The binder, a nanobody, covers a largely helical surface of a histidine-containing phosphotransfer protein from Papaver, where aliphatic and aromatic side chains lie among polar and charged ones. All structures and binding effects described here are computed, not measured.

Target sequence: MQGTLIRQQYDELVRMRGVVGLDFIVNVLTTFCNDMDDIISKLETQHMMRHPYIRPKWIEKIKESSHYVGSDKVTEACNEYQKAKKQRKAAKCERALLQLRREFNHVKSEFLEIIELERKIIRIQLQGPDTPAESTGSSSPRQP

Starting nanobody: EVQLVESGGGLVQAGGSLRLSCVASGITIGNHLLAWYRQPPGNERDWVATIYDSLTKYADSVKGRFTVSRDNAKNTLYLQMNSLEPEDTATYYCWDFSRNIWGQGTLVTVSS

Predicted structure:
Amino acid sequence: MQGTLIRQQYDELVRMRGVVGLDFIVNVLTTFCNDMDDIISKLETQHMMRHPYIRPKWIEKIKESSHYVGSDKVTEACNEYQKAKKQRKAAKCERALLQLRREFNHVKSEFLEIIELERKIIRIQLQGPDTPAESTGSSSPRQP
Amino acid sequence: EVQLVESGGGLVQAGGSLRLSCVASGITIGNHLLAWYRQPPGNERDWVATIYDSLTKYADSVKGRFTVSRDNAKNTLYLQMNSLEPEDTATYYCWDFSRNIWGQGTLVTVSS
């Protein structure tokens, strides 16, 4: 199941939403997605420009940030890219970058779905009766 | 192997200041979503402050007195606590969202 750690972390995110507010959580997820997108785009640009080296801090940041998504596949793609770069195998570098982008886009799609669901929940609660809609919903939108 | 270790707690008089540290090992905290919580004696753990990248948020009870910050070069999260009150007495914990891990805590006692 892709994104399994994200699902387990969702309960903690909902608990934190109760104290920091939904808008803060949406801002965090949006910032995360934008930052990761930016770093991956920089790696792709360096590959297209045929730079002979990679900035190690960019790969390390992606690997550390992958824990937000719980995706071994993002980490695996990073490891394959580093390995292929050390071996100077350009075709393998390209394939690893394509896999990294694909896996991140999948995670980004899941985050966007979570953000949209959370916005719908808060809108219902602002309009709702004395009995909150949360009594009918789940704190975890995705379960294995 | 991944650990968060808090330090800097102690006994301080009301009106005083302390700076807590949370040193991470086994991970690079970078722009992680990190938080400080506190557990007053005999009570549940309460949220204090959260930081992600440049975004910060504080509990109303500490707003204006506490500042959360991060030093990526030292892989350390900080909580600067000013104008301390006896109600701030608690064990303070750092928490990393992505790994869902907690530190062991550091005790802060504020005497009147």

Residues are numbered sequentially along each chain, not by an antibody scheme. Each design is made from the best one so far, called the baseline.

## Design 1: Asn31Ile and Asp53Arg

Where Asn31Ile and Asp53Arg are made, the binder's predicted affinity climbs. In CDR1, Asn31 only grazes target Asp35, whereas isoleucine rests against target Lys61 and Glu64. In CDR2, Arg53 keeps the contact with target Thr31 and adds a salt bridge to Asp35. Exchanging an acid for a base near that carboxylate plausibly helps, but the pose also shifts and neither replacement is isolated. Both are carried forward.

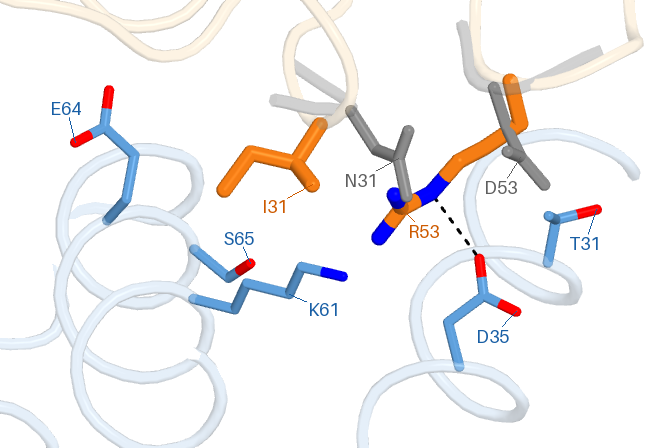
Asp53Arg and Asn31Ile, with old side chains in gray, new ones in orange, and target Thr31, Asp35, Lys61 and Glu64 in blue. Throughout, dashed lines are the polar contacts of just the one model drawn; the text goes by what most predictions agree on, which may be fewer bonds.

## Design 2: Thr28Pro, Tyr52Ala and Ser98Asn

Against the baseline, the variant with Thr28Pro, Tyr52Ala and Ser98Asn loses heavily on predicted affinity. No reliable pose emerges, so its contacts are unknown. Alanine removes the ring lying on target Val28, Thr31 and Phe32, and proline may disturb a backbone hydrogen bond to target Glu64.

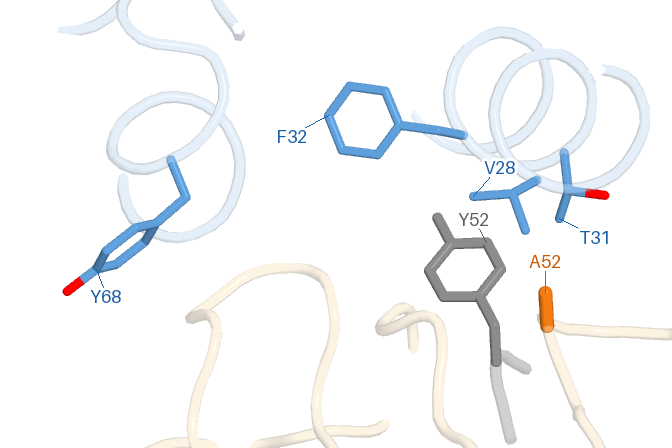
Tyr52Ala beside target Val28, Thr31, Phe32 and Tyr68.

## Design 3: Tyr52Phe

The modelled affinity of the Tyr52Phe variant, set against the baseline, comes out ahead. The ring retains its contacts with target Val28, Thr31 and Phe32 and now reaches Tyr68. Since only a hydroxyl is removed, this mostly nonpolar patch probably accommodates a polar group poorly. Phe52 joins the baseline.

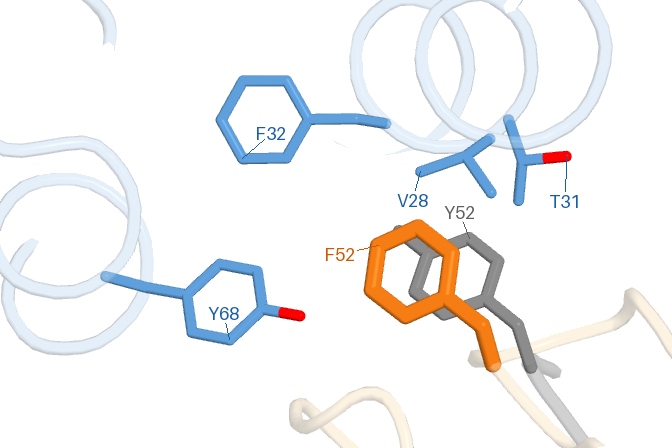
Tyr52Phe among target Val28, Thr31, Phe32 and Tyr68.

## Design 4: Thr28Asp and Asn100Arg

With Thr28Asp and Asn100Arg, the binder is predicted to hold the target more firmly. Position 28 in CDR1 gives up its hydrogen bonds to target Glu64. In CDR3, however, Arg100 lies against target Gln8 and hydrogen-bonds to it, where asparagine has no lasting partner. Arginine's reach is the likelier source of the gain, though it is not tested alone. Both replacements are kept.

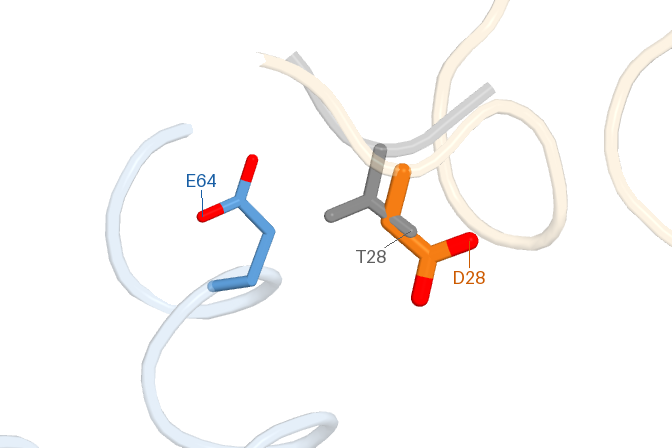
Thr28Asp next to target Glu64.

## Design 5: Phe52Tyr and Ser98Ala

If Phe52Tyr and Ser98Ala were made, binding would be expected to suffer. With its hydroxyl restored, the ring loses target Phe32 and Tyr68, while position 98 in CDR3 touches Tyr68 as either serine or alanine. Together with design 3, this points to the tyrosine as the cause.

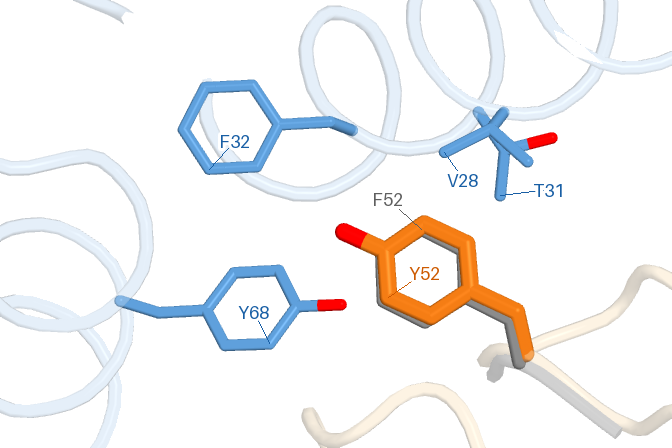
Phe52Tyr with target Val28, Thr31, Phe32 and Tyr68.

## Design 6: Ser98Ala

Where Ser98Ala is made alone, computed affinity is essentially preserved. Alanine sits against target Tyr68 as serine does, suggesting that the serine hydroxyl contributes little and that Phe52Tyr accounts for the preceding loss. The baseline is unchanged.

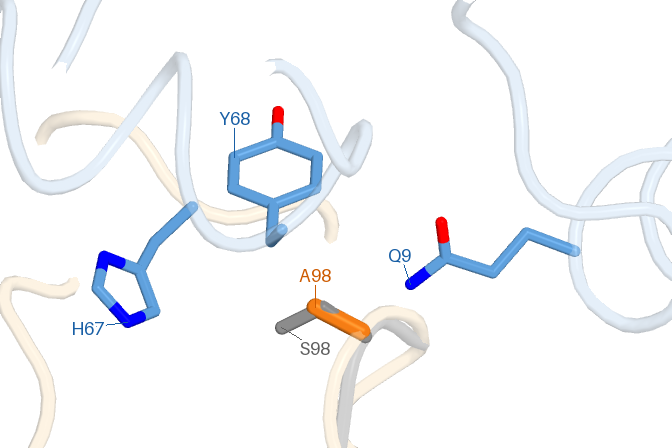
Ser98Ala near target Gln9, His67 and Tyr68.

## Design 7: Phe97Leu, Ser98Ala and Arg99Ser

Against the baseline, the variant with Phe97Leu, Ser98Ala and Arg99Ser wins on predicted affinity. Leu97 keeps target Gln9, Glu12 and Leu13 but gives up Met16 and Tyr68. Ala98 adds contact with target Gln9 and a backbone hydrogen bond to Gln8, while Ser99 loses only a marginal contact with target His67. Smaller side chains may let CDR3 settle better against the helix, although contacts also change in the other loops. All three replacements enter the baseline.

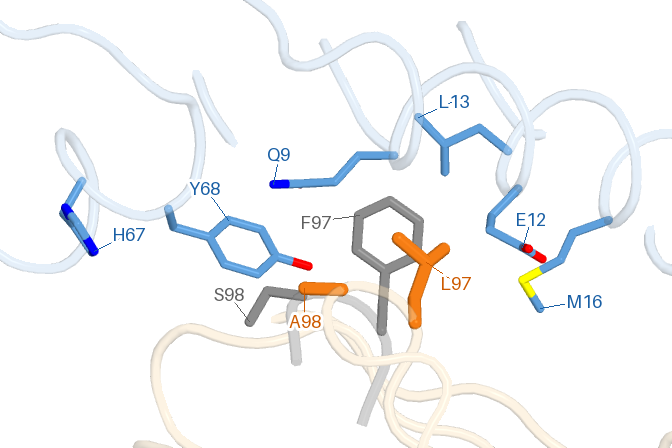
Phe97Leu and Ser98Ala with target Gln9, Glu12, Leu13, Met16 and Tyr68.

## Design 8: Ile31Arg, Leu33Ile and Arg53His

The computed affinity of the variant with Ile31Arg, Leu33Ile and Arg53His comes out far behind the baseline. His53 keeps a hydrogen bond to target Ser65 but loses Phe32 and the Asp35 salt bridge, consistent with a shorter, mostly neutral side chain. Arg31 trades target Lys61 for His67, and Ile33 loses target Met16 and Phe24. This design alone cannot apportion the loss.

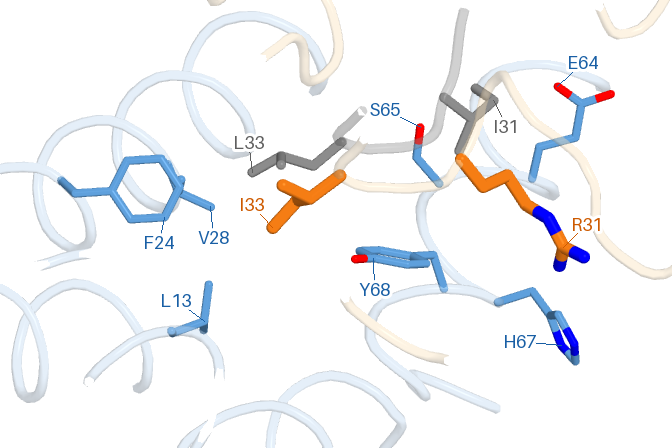
Ile31Arg and Leu33Ile with target Phe24, Val28, Glu64, His67 and Tyr68.

## Design 9: Phe52Tyr and Arg100Asn

With Phe52Tyr and Arg100Asn, the modelled binder holds the target less firmly. Tyr52 again loses target Phe32. Asn100 only brushes target Gln8 and Glu12, whereas the baseline's arginine contacts both and forms a salt bridge with Glu12. Either reversion may contribute.

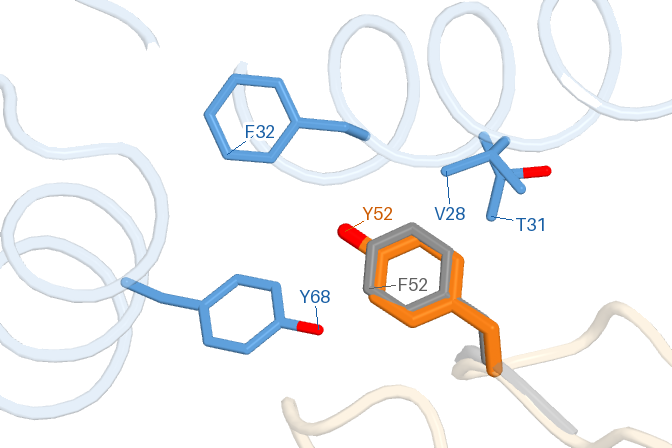
Phe52Tyr alongside target Val28, Thr31, Phe32 and Tyr68.

## Design 10: Ile31Phe, Leu33Lys and Phe52Met

If Ile31Phe, Leu33Lys and Phe52Met were made, predicted binding would be severely compromised. The variant cannot be placed on the target with confidence. In the baseline, Leu33 of CDR1 lies on target Met16, Phe24 and Val28, where burying a charged lysine would probably be costly, though the other replacements may also matter.

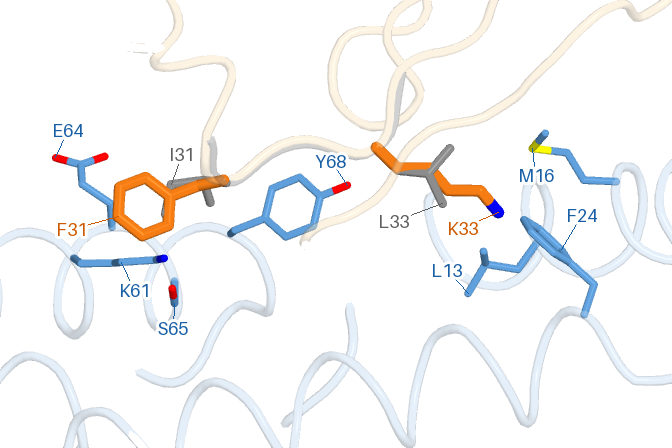
Leu33Lys and Ile31Phe laid onto the baseline's pose, with target Met16, Phe24, Lys61, Glu64 and Tyr68.

## Design 11: Leu33Tyr and Phe52Leu

Where Leu33Tyr and Phe52Leu are made, predicted affinity falls steeply. There is no dependable structure to explain why. Both original side chains meet target Val28, so a bulky phenol at one position and a lost ring at the other may spoil a shared hydrophobic fit.

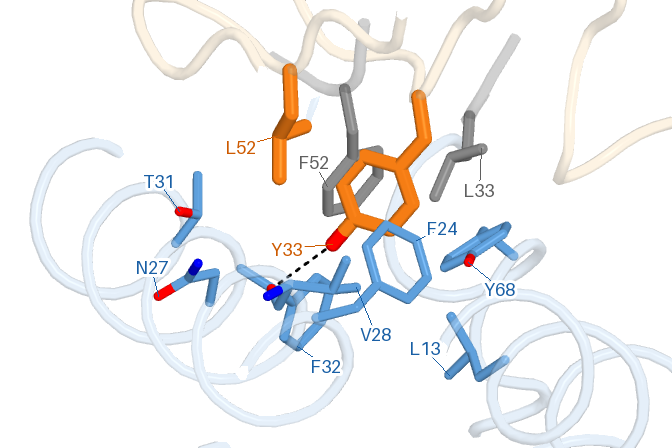
Leu33Tyr and Phe52Leu with target Phe24, Val28, Thr31 and Phe32.

## Design 12: Leu33Val and Arg53Lys

Against the baseline, the variant with Leu33Val and Arg53Lys loses by a wide margin on computed affinity. The shorter Val33 scarcely reaches target Met16, Val28 and Tyr68. Lys53 preserves the salt bridge to target Asp35 but loses Phe32 and Ser65. Keeping the charge pair appears insufficient when the surrounding packing thins.

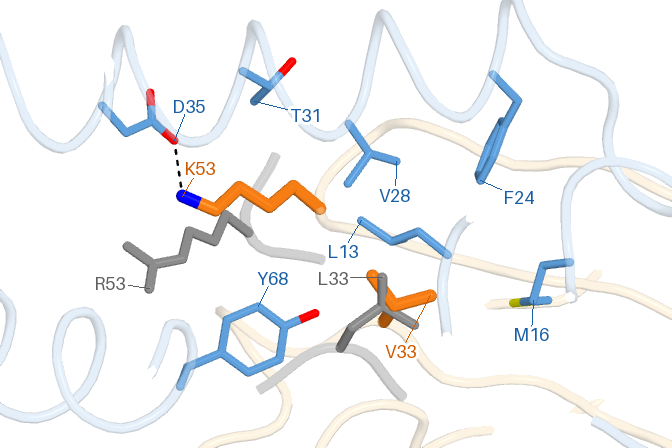
Arg53Lys and Leu33Val with target Met16, Phe24, Val28, Asp35 and Tyr68.

## Design 13: Ile31Met and Leu55Gly

The predicted affinity of the variant with Ile31Met and Leu55Gly comes out far behind the baseline. Its pose is uncertain. Glycine removes the side chain covering target Asn27, Val28 and Thr31 and may loosen CDR2, but the effect of methionine cannot be separated from this.

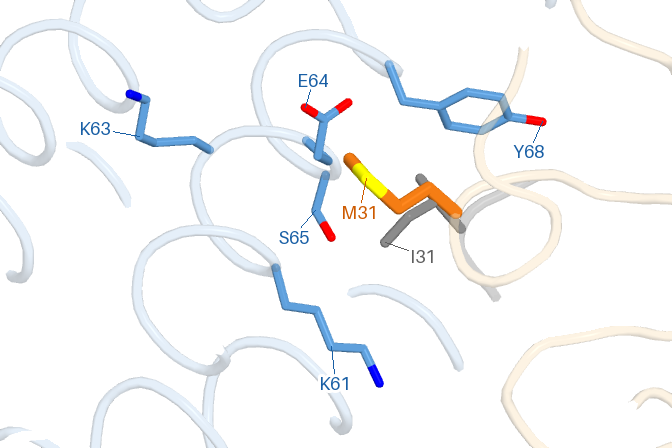
Ile31Met laid onto the baseline's pose, near target Lys61, Glu64 and Tyr68.

## Design 14: Leu33Ser, Thr50Asp and Leu97Tyr

With Leu33Ser, Thr50Asp and Leu97Tyr, the binder is expected to hold the target much less firmly. No trustworthy complex is obtained. Binder Leu33 and Thr50 both cover target Met16 and Phe24, a nonpolar surface that probably suits neither a small serine nor a carboxylate. Tyr97 also returns bulk to CDR3.

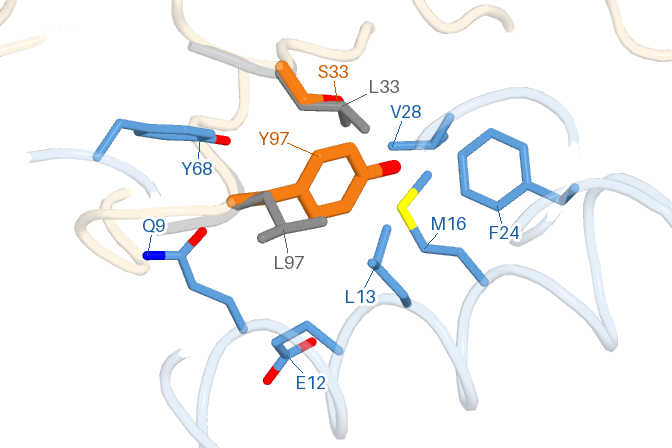
Leu97Tyr and Leu33Ser laid onto the baseline's pose, with target Gln9, Glu12, Leu13, Met16 and Phe24.

## Design 15: Leu33Ile

If Leu33Ile alone were made, predicted binding would be about the same. Isoleucine loses target Met16 and Phe24, gains Leu5, and keeps Val28 and the backbone hydrogen bond to Tyr68. This tolerance suggests that design 8 suffers mainly from Ile31Arg, Arg53His or both. The baseline retains leucine.

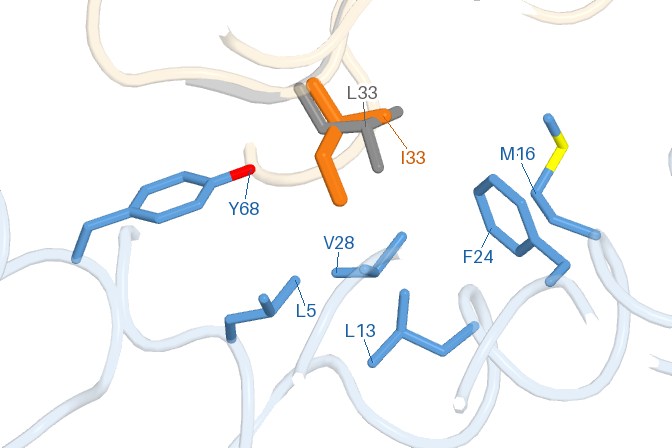
Leu33Ile among target Leu5, Met16, Phe24, Val28 and Tyr68.

## Design 16: Leu33Phe and Arg53Trp

Where Leu33Phe and Arg53Trp are made, modelled affinity drops. Trp53 spreads onto target Met36, Ile39 and Lys61 but cannot form the Asp35 salt bridge, and Phe33 loses target Val28. The broader aromatic contact apparently does not repay these losses.

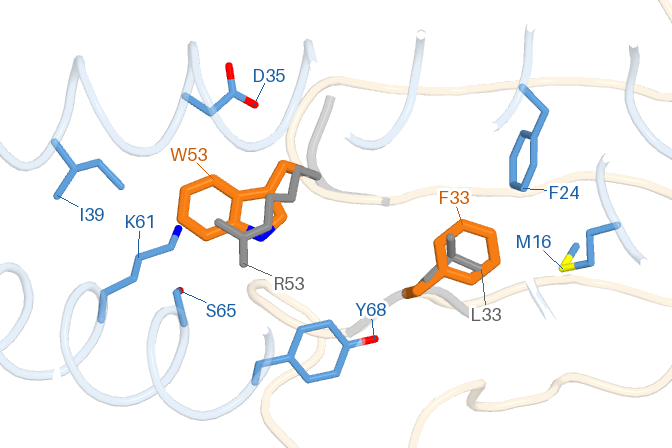
Arg53Trp and Leu33Phe with target Met16, Phe24, Asp35, Ile39 and Lys61.

## Design 17: Ile31Leu and Leu55Ser

Against the baseline, the variant with Ile31Leu and Leu55Ser loses greatly on predicted affinity. Leu31 keeps target Lys61 and Glu64 but misses Tyr68. Ser55 merely skims target Thr31, leaving Asn27 and Val28. As in design 13, shrinking position 55 is a plausible cause, but position 31 changes with it both times.

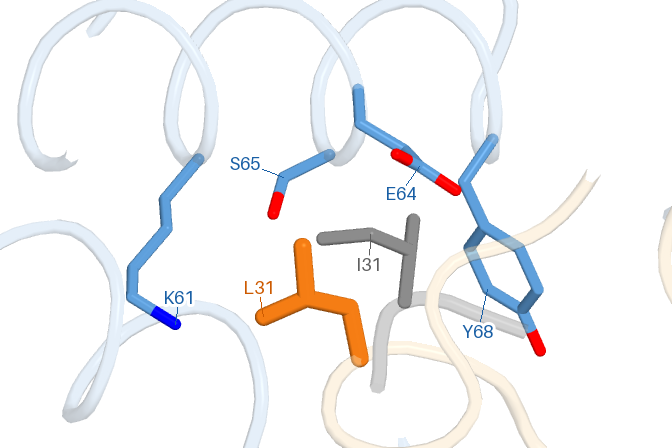
Ile31Leu beside target Lys61, Glu64, Ser65 and Tyr68.

## The resulting interface

Design 7 is the best overall and is predicted to bind far better than the starting nanobody. It carries Thr28Asp, Asn31Ile, Tyr52Phe, Asp53Arg, Phe97Leu, Ser98Ala, Arg99Ser and Asn100Arg.

Its sequence: EVQLVESGGGLVQAGGSLRLSCVASGIDIGIHLLAWYRQPPGNERDWVATIFRSLTKYADSVKGRFTVSRDNAKNTLYLQMNSLEPEDTATYYCWDLASRIWGQGTLVTVSS

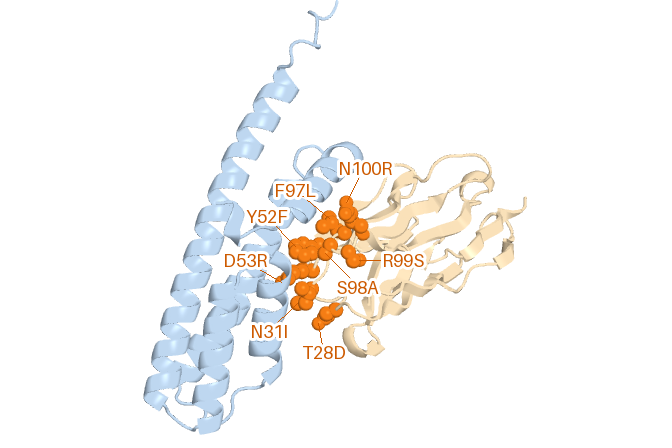
The whole complex, with the target in pale blue, the binder in pale orange and side chains that differ from the start as orange spheres.

The predictions favor a nonpolar centre over target Met16, Phe24, Val28 and Phe32. On the binder, the clearest preference is for phenylalanine over tyrosine at position 52, while position 33 accepts leucine or isoleucine. Ile31 and Leu55 extend the packing, and the unchanged Trp47, Thr50 and Trp95 together cover target Met16, Val19, Val20 and Phe24.

Around this centre, they favor arginine at binder positions 53 and 100, opposite target Asp35 and Glu12, and a compact Leu97 and Ala98 beside target Gln9. They disfavor polar, charged, shorter or aromatic side chains at binder position 33, an acid at 50, loss of the ring at 52, loss of arginine at 53 and a small residue at 55. These latter preferences rest on combined replacements and are correspondingly less certain.